# Antibody variants against a helical face of TusC

The antibody covered a mostly helical surface of TusC, a sulfurtransferase complex subunit from Gammaproteobacteria, along with neighbouring loops and strands. The structures and binding effects described here, however plausible, were computed and not measured.

Target sequence: MTYSICIISTKSPYRGYSAKEALDTVMTSSSYNISTNLLLMGDGVYQIVAAQSPEQLSRKNLAALFKSLPLYGIEKVYVDETSLTERNLNAEQLLPNHEILTTAQLQTLLNKHNRILSF

Starting Fv: VH: QVQLVQSGAEVKKPGSSVKVSCKASGYTIESLDFNWVRQAPGQGLEYLGIIILLLGLENYNEKFKGRVTITADKSTSTAYMELSSLRSEDTAVYYCARSEPPPQPLGPLDFVWGQGTMVTVSS VL: DVVMTQSPLSLPVTLGQPASISCRSSQSLLKSNGRTQLYWFQQRPGQSPRRLIYQVSNRFSGVPDRFSGSGSGTDFTLKISRVEAEDVGVYYCMQIYNLPLTFGQGTKLEIK

Predicted complex (target, then binder):
Amino acid sequence: MTYSICIISTKSPYRGYSAKEALDTVMTSSSYNISTNLLLMGDGVYQIVAAQSPEQLSRKNLAALFKSLPLYGIEKVYVDETSLTERNLNAEQLLPNHEILTTAQLQTLLNKHNRILSF
Amino acid sequence: QVQLVQSGAEVKKPGSSVKVSCKASGYTIESLDFNWVRQAPGQGLEYLGIIILLLGLENYNEKFKGRVTITADKSTSTAYMELSSLRSEDTAVYYCARSEPPPQPLGPLDFVWGQGTMVTVSS
Amino acid sequence: DVVMTQSPLSLPVTLGQPASISCRSSQSLLKSNGRTQLYWFQQRPGQSPRRLIYQVSNRFSGVPDRFSGSGSGTDFTLKISRVEAEDVGVYYCMQIYNLPLTFGQGTKLEIK
């Protein structure tokens, strides 16, 4: 049985473990060949921001995990455009292998999944 | 080191149900999956199904669909397998097993087995 | 479902001699990440299975180097270079390419 899951990750990478939990869930699901997409919304969009400050050792680990997602069969991470706009972020500030979705595109994406889980 | 500790042996009558528990230690529960596998006396390994905790996703071997239920309690790091409408053919050792995403992107999935729970179904 | 077929099902071996166990899958186990999702487990008499080999050829920590795995496509082999008394048991191949996970029938290794 083929099963499609969308994981919505909504939390800042600077607080708690939710960003890591969402990534671990995506990698676990994909390891069992379950079709899985990752969507960043709200404060979750900060997870994919490229950063250069000294406190970024933890963020370097997260960036490495994002860069490894294609090895699990996840070629890109989806990002909510409205969330970026509200936070004054643009595509040039993000790690590679993302796709920014308008509200209409986001609705279309979500409608294609059997299951949607939010972190 | 990961350890999976299962509940003790059970003797059941035909038509009843059994619920076996499997408690994980040494991991955070948020990234865990639990597989259930059984082995009848003198036989090979037979897969029952899986729960992926953070997804709440269950997948069952079609052979057992309708009779097996796999659940989990995130707060206690414990998974459960319940098999209903027991028959003598369900006499087996029931194992839980788990894998988790590697800590490194290309590392191995860590696949570890519990000690097994003997379930005997007899009149 | 992916069907896993082992041969032989029974393997008597003289101590100190090599042993070879074959496993065949009904389809390729190669994921897009370049890793082939074929695992081997050892089950000693009266014990639960223990992990042995992951992704065709890689030994888990603590597994003696007399155990080796090889193969590609749909054909896989587990070898023991010199069988020791502690190697007695049943060996299973398993795929984690697709749910449900599936096992070979098992190969019972015995000392002659």
């Amino acid at each position: 049985m083929t099963y499609s899951i969308c994981i919505i990750s909504t939390k800042s990478p600077y607080r708690g473990y939710s960003a890591k939990e969402a990534l671990d869930t995506v990698m676990t699901s994909s390891s069992y060949n379950i079709s899985t997409n990752l969507l960043l919304m709200g404060d979750g969009v900060y997870q994919i921001v490229a950063a250069q400050s000294p406190e970024q050792l933890s963020r370097k680990n997260l960036a490495a995990l994002f860069k490894s997602l294609p090895l699990y069969g996840i070629e890109k991470v989806y990002v909510d455009e409205t969330s970026l706009t509200e936070r004054n972020l643009n595509a040039e500030q993000l790690l590679p292998n993302h796709e920014i979705l308008t509200t209409a595109q986001l609705q279309t994406l979500l409608n294609k999944h059997n299951r949607i889980l939010s972190f | 080191q990961v350890q999976l500790v299962q509940s003790g042996a059970e003797v059941k009558k035909p038509g009843s149900s059994v619920k076996v528990s499997c408690k994980a230690s040494g991991y955070t529960i948020e990234s865990l999956d639990f597989n259930w596998v059984r082995q009848a006396p003198g036989q090979g390994l037979e897969y029952l199904g899986i729960i992926i905790l953070l997804l709440g996703l269950e997948n069952y071997n079609e052979k057992f669909k309708g009779r097996v239920t796999i659940t989990a309690d995130k707060s206690t790091s414990t998974a459960y397998m319940e098999l209903s409408s027991l028959r003598s053919e369900d006499t087996a050792v029931y194992y839980c097993a788990r894998s988790e995403p590697p800590p490194q992107p290309l590392g191995p999935l860590d696949f570890v087995w519990g000690q097994g729970t003997m379930v005997t179904v007899s009149s | 479902d992916v069907v896993m077929t082992q041969s032989p099902l029974s393997l008597p071996v003289t101590l100190g001699q090599p042993a070879s166990i074959s496993c065949r899958s009904s389809q390729s186990l190669l994921k897009s990440n370049g890793r082939t999702q074929l695992y081997w487990f050892q089950q000693r008499p009266g014990q639960s299975p223990r992990r042995l080999i992951y992704q065709v050829s890689n030994r888990f920590s603590g597994v003696p180097d007399r155990f080796s795995g090889s193969g590609s496509g749909t054909d896989f082999t587990l070898k023991i270079s010199r069988v020791e008394a502690e190697d007695v048991g049943v060996y299973y191949c398993m795929q984690i390419y697709n749910l449900p996970l599936t096992f070979g029938q098992g190969t019972k290794l015995e000392i002659k």

Numbering runs sequentially along each chain, with antibody residues marked heavy or light. Each candidate was built from and compared with the template, the best design so far.

## 1. Heavy Ile52 to Leu

Heavy Ile52, in CDR-H2, only grazed target Thr28, Tyr32 and Ile34. With Leu, predicted binding was about the same, and the template stayed. Leu rested against target Ser29 and Tyr32, but heavy Ser99 lost its hydrogen bond to that tyrosine, perhaps cancelling the gain.

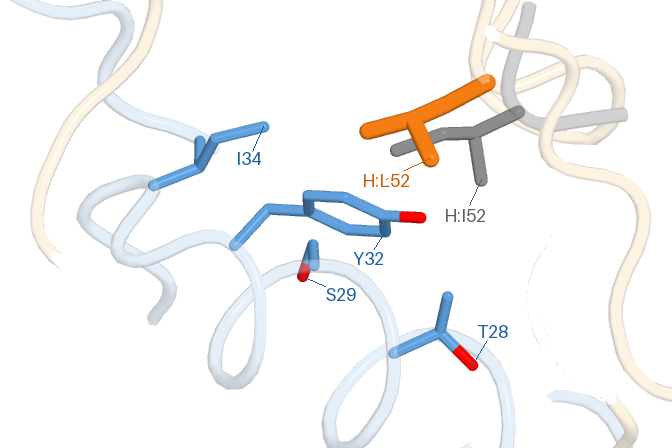
Heavy Ile52 (gray) to Leu (orange), with target Thr28, Ser29, Tyr32 and Ile34 in blue. In every panel, a dashed line is a polar contact in that particular model; some don't hold up in repeat predictions, and the text doesn't count them.

## 2. Heavy Leu57 to Ile

Heavy Leu57, also in CDR-H2, lay against target Tyr3. Ile was predicted to bind similarly and was not kept. It reached target Ile5 instead, apparently an even trade of hydrophobic contacts.

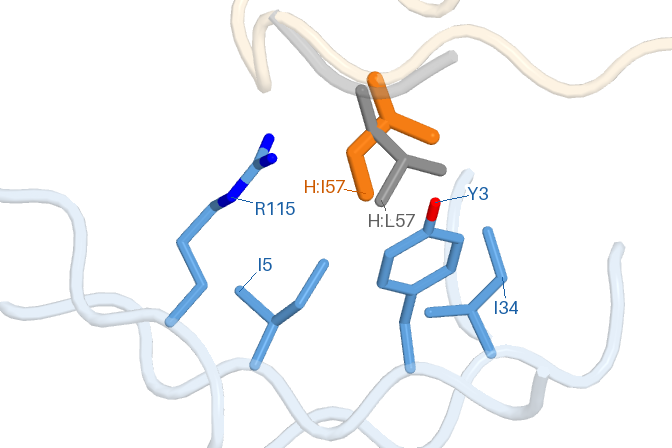
Heavy Leu57 to Ile, with target Tyr3, Ile5, Ile34 and Arg115.

## 3. Heavy Gln104 to Tyr, heavy Pro105 to Leu, light Leu101 to Val

Both heavy residues, in CDR-H3, brushed target Tyr72, while light Leu101 leaned on target Tyr32. The combination left predicted binding essentially unchanged and was set aside. Heavy Leu105 still skimmed target Tyr72, and neither of the other new side chains found a steady partner.

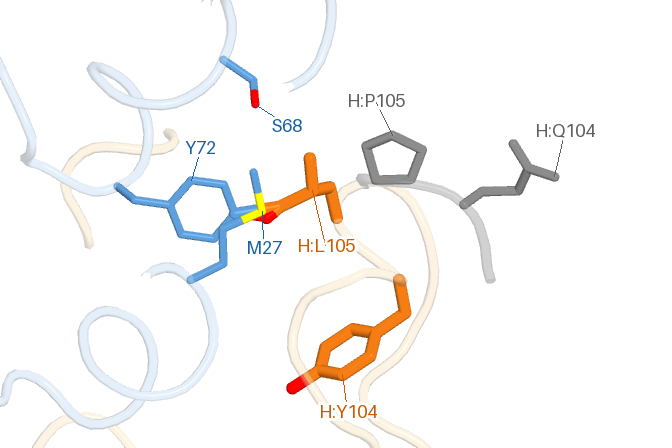
Heavy Gln104 to Tyr and Pro105 to Leu near target Met27, Ser68 and Tyr72, with the old binder overlaid on the new pose.

## 4. Heavy Leu109 to Asn

Heavy Leu109, in CDR-H3, touched target Ser31. Asn was predicted to bind about equally well, so the template stood. It made no stable target contact, though a new salt bridge between heavy Lys74 and target Glu21 may have compensated.

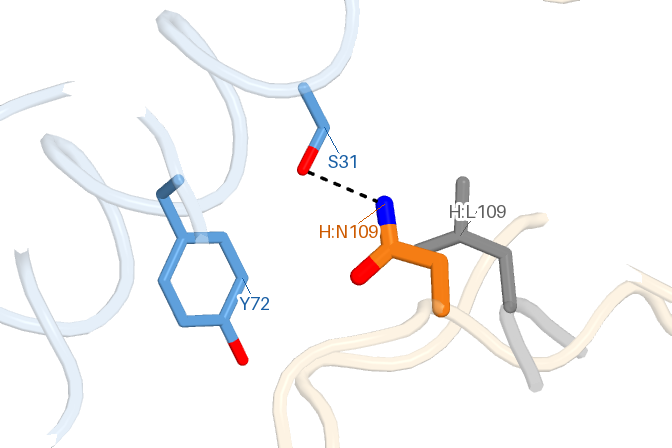
Heavy Leu109 to Asn, with target Ser31 and Tyr72.

## 5. Heavy Leu57 to Asp

This replacement put an acid where leucine had met target Tyr3. The candidate was predicted to bind better and became the template. Asp contacted target Ile5, and heavy Pro103 gained a backbone hydrogen bond to target Tyr72. Since Ile had also reached Ile5 without benefit, negative charge near target Arg115 seemed a likelier explanation than packing, although a salt bridge appeared only in later models.

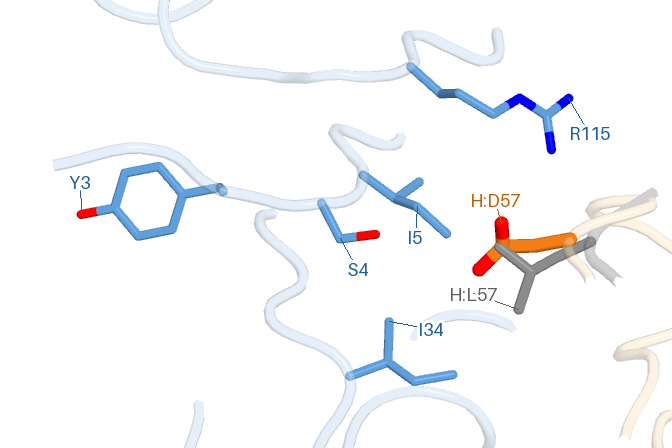
Heavy Leu57 to Asp, with target Tyr3, Ile5, Ile34 and Arg115.

## 6. Heavy Gly56 to Arg

Heavy Gly56 had only a glancing contact with target Arg115. Predicted binding improved with Arg, which was carried forward. The new residue was just as loosely engaged, and some packing elsewhere disappeared, so the contacts did not explain the gain.

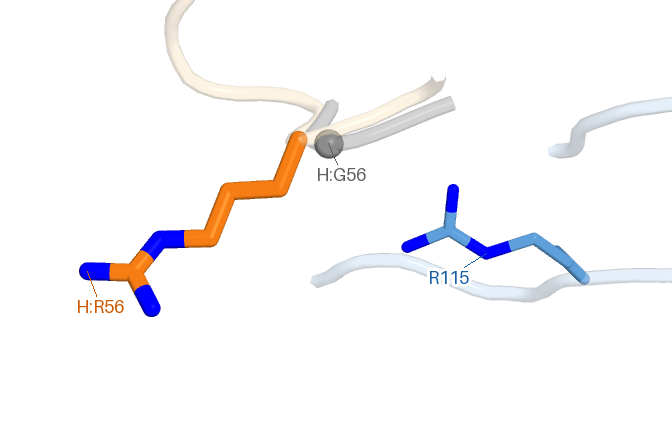
Heavy Gly56 to Arg, with target Arg115.

## 7. Light Tyr97 to Asp

Light Tyr97, in CDR-L3, made a backbone hydrogen bond to target Asn33. The Asp candidate was predicted to bind far worse and was dropped. That bond survived, but the antibody shifted and heavy Leu32 left target Asp24 and Thr25. The aromatic ring may have helped support the loops in their earlier arrangement.

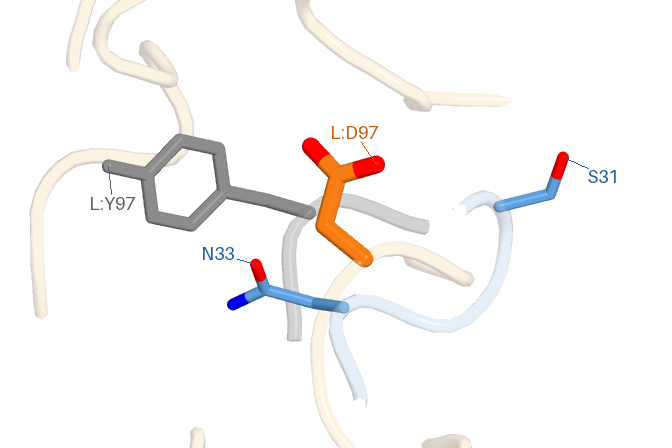
Light Tyr97 to Asp, with target Ser31 and Asn33.

## 8. Heavy Leu54 to Tyr

In the template, heavy Leu54 sat against target Glu21 and Phe119. Tyr gave better predicted binding and was retained. It preserved both contacts and added a hydrogen bond to the glutamate, which a leucine side chain cannot offer. That plausibly outweighed losing a salt bridge between heavy Asp57 and target Arg115.

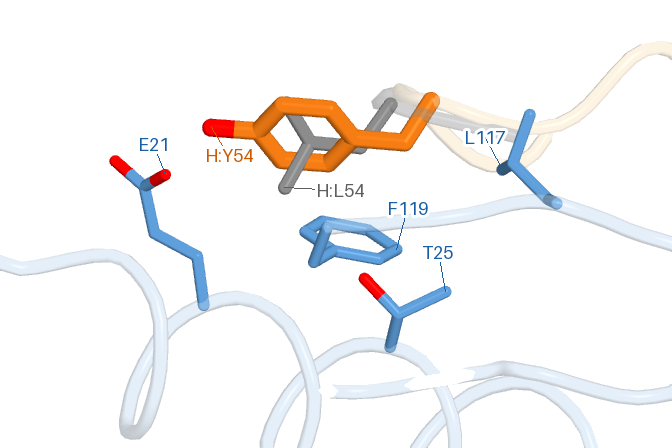
Heavy Leu54 to Tyr, with target Glu21, Thr25, Leu117 and Phe119.

## 9. Heavy Pro105 to Ala

Heavy Pro105 by now nestled against target Leu71 and Tyr72. Ala was predicted to bind worse, so proline stayed. The smaller residue held no steady contact, and heavy Pro103 lost its backbone hydrogen bond to target Tyr72. Proline probably supplied both nonpolar surface and loop rigidity.

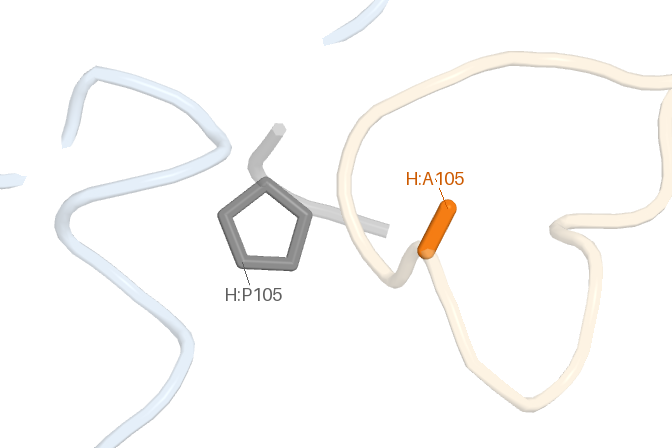
Heavy Pro105 to Ala, with the old binder overlaid on the new pose and no target residue near enough to draw.

## 10. Heavy Leu55 to Phe

Heavy Leu55 occupied a patch formed by target Ile5, Thr25 and Leu117. Much worse binding was predicted for Phe, and it was discarded. The ring kept those neighbours and added target Ser29, but the antibody moved and heavy Asp33 lost its hydrogen bond to target Tyr32. Phe was probably too bulky to fit without disturbing the surrounding interface.

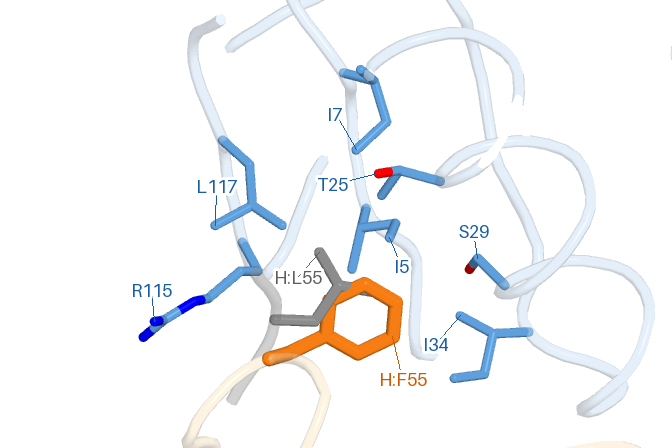
Heavy Leu55 to Phe, with target Ile5, Thr25, Ser29 and Leu117 among the residues drawn.

## 11. Heavy Ser31 to Lys, heavy Asp33 to Gly, light Leu101 to Tyr

In CDR-H1, heavy Ser31 had no steady partner, while heavy Asp33 hydrogen-bonded to target Tyr32 and, like light Leu101, pressed against it. Together the replacements were predicted to bind better, and all three entered the template.

The antibody settled into a different position. Heavy Lys31 touched target Thr28, heavy Lys31 and Gly33 made backbone hydrogen bonds to target Tyr32, and light Tyr101 bonded to that residue's backbone. Removing the Asp side chain may have made room for this arrangement, but no replacement could be credited alone.

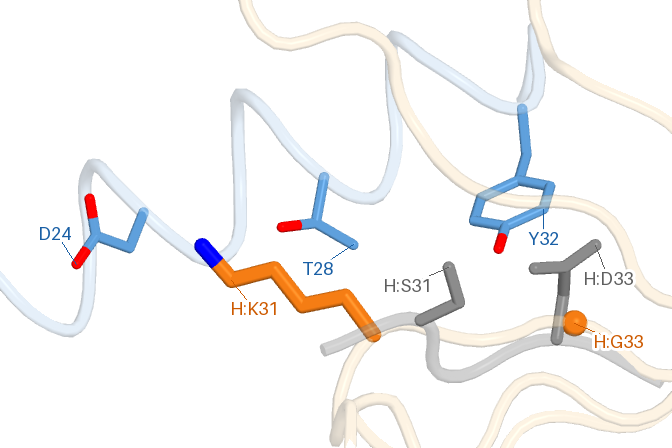
Heavy Asp33 to Gly and Ser31 to Lys near target Asp24, Thr28 and Tyr32, with the old binder overlaid on the new pose.

## 12. Heavy Lys31 to Leu, heavy Ser99 to Leu, light Tyr97 to Asp

Both heavy residues made backbone hydrogen bonds to target Tyr32, with the lysine also touching target Thr28; light Tyr97 just reached target Asn33. Predicted binding fell sharply, and the template was retained. The backbone bonds persisted and light Asp97 hydrogen-bonded to target Asn33, but heavy Leu31 lacked the Thr28 contact and heavy Ile50 came away from target Tyr32. Candidate 7 made Asp a suspect, though the leucines could have contributed.

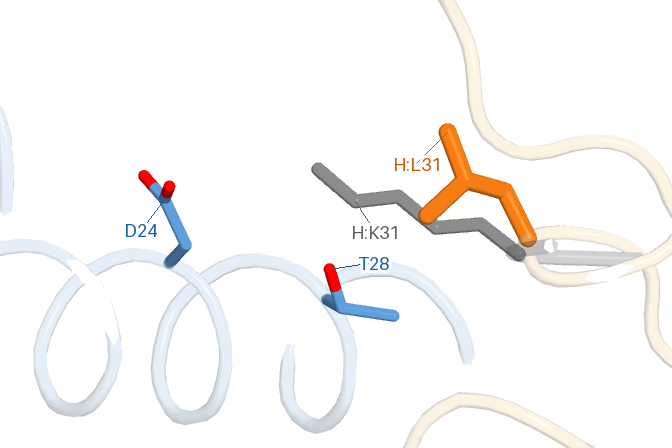
Heavy Lys31 to Leu, with target Asp24 and Thr28.

## 13. Heavy Pro101 to Phe, light Ser32 to Tyr, light Gln37 to Tyr

Heavy Pro101 contacted target Ser31 and Tyr32, light Ser32 hydrogen-bonded to the backbone of target Gly73, and light Gln37 met target Asn33. This candidate was predicted to bind worse and was not adopted. The rings additionally reached target Thr28, Pro70 and Glu75, but the Gly73 bond vanished and heavy Pro105 left target Leu71. Their combined bulk may have spoiled the existing fit.

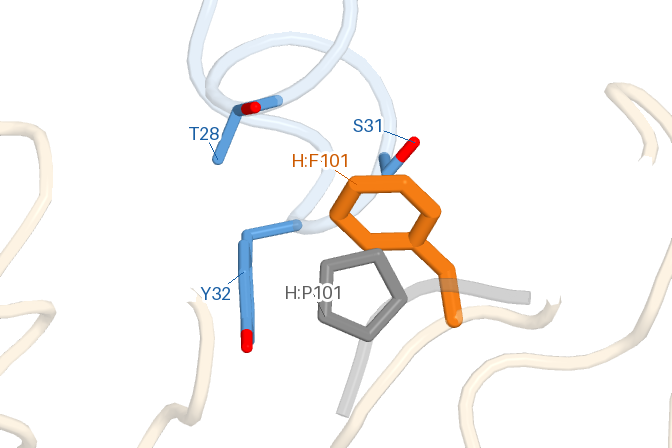
Heavy Pro101 to Phe, with target Thr28, Ser31 and Tyr32.

## 14. Heavy Leu109 to Ile

Heavy Leu109 now rested on target Tyr32. The prediction for Ile was worse binding, so Leu remained. Ile still touched the tyrosine, but heavy Pro101 lost contact with target Ser31, perhaps because branching nearer the backbone disturbed CDR-H3. Asn, which branches like Leu, had been tolerated, although on an earlier template.

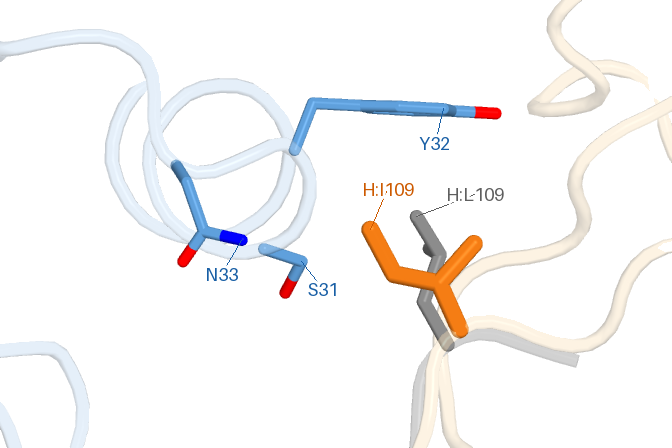
Heavy Leu109 to Ile, with target Ser31, Tyr32 and Asn33.

## 15. Light Arg35 to Val

Light Arg35, in CDR-L1, had no lasting target contact. Val made no appreciable difference to predicted binding and was left out. It likewise lacked a partner, consistent with a peripheral position, although light Gln37 gained a hydrogen bond to target Asn33.

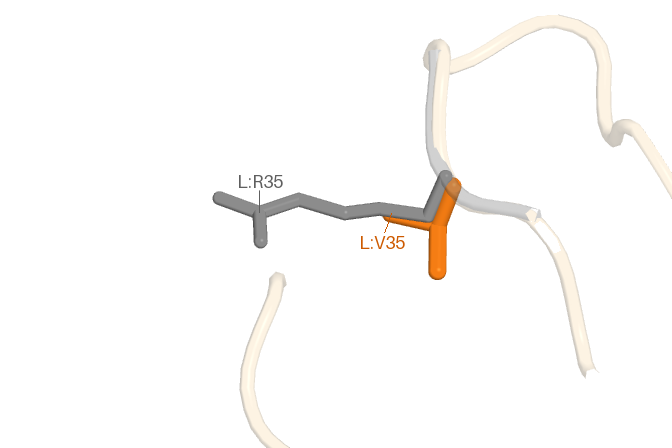
Light Arg35 to Val, with no target residue near enough to draw.

## What the predictions favored

Candidate 11 was the best overall and was predicted to bind far better than the start, with a confidently modelled interface. It carried heavy Lys31, Gly33, Tyr54, Arg56 and Asp57, plus light Tyr101.

Final Fv: VH: QVQLVQSGAEVKKPGSSVKVSCKASGYTIEKLGFNWVRQAPGQGLEYLGIIILYLRDENYNEKFKGRVTITADKSTSTAYMELSSLRSEDTAVYYCARSEPPPQPLGPLDFVWGQGTMVTVSS VL: DVVMTQSPLSLPVTLGQPASISCRSSQSLLKSNGRTQLYWFQQRPGQSPRRLIYQVSNRFSGVPDRFSGSGSGTDFTLKISRVEAEDVGVYYCMQIYNLPYTFGQGTKLEIK

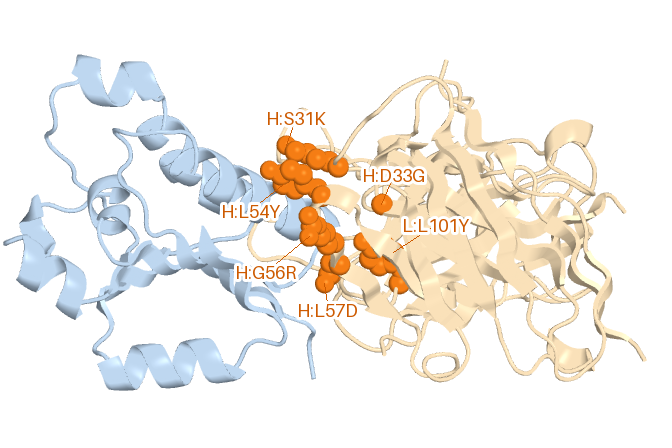
The final complex, with the target pale blue, the antibody pale orange and the replaced side chains as orange spheres.

The predictions favored surrounding target Tyr32 with nonpolar side chains (heavy Ile50, Ile52, Pro101 and Leu109), backbone hydrogen bonds from heavy 31, 33 and 99, and a tyrosine at light 101 to reach its backbone.

In CDR-H2 they favored Tyr at heavy 54, which ended up along target Asp24, Thr25 and Thr28, and the moderate bulk of Leu at heavy 55. Arg was preferred at heavy 56 for unclear reasons, and an acid at heavy 57 paired with target Tyr3 and Arg115. The patch at target Leu71 and Tyr72 suited rigid, nonpolar heavy Pro105, supported by heavy Leu106.

They argued against Phe at heavy 55, Ala at heavy 105, Ile at heavy 109, Asp at light 97, and simultaneous aromatics at heavy 101, light 32 and light 37. Extra local contacts did not reliably improve predicted binding when they disturbed the fit elsewhere.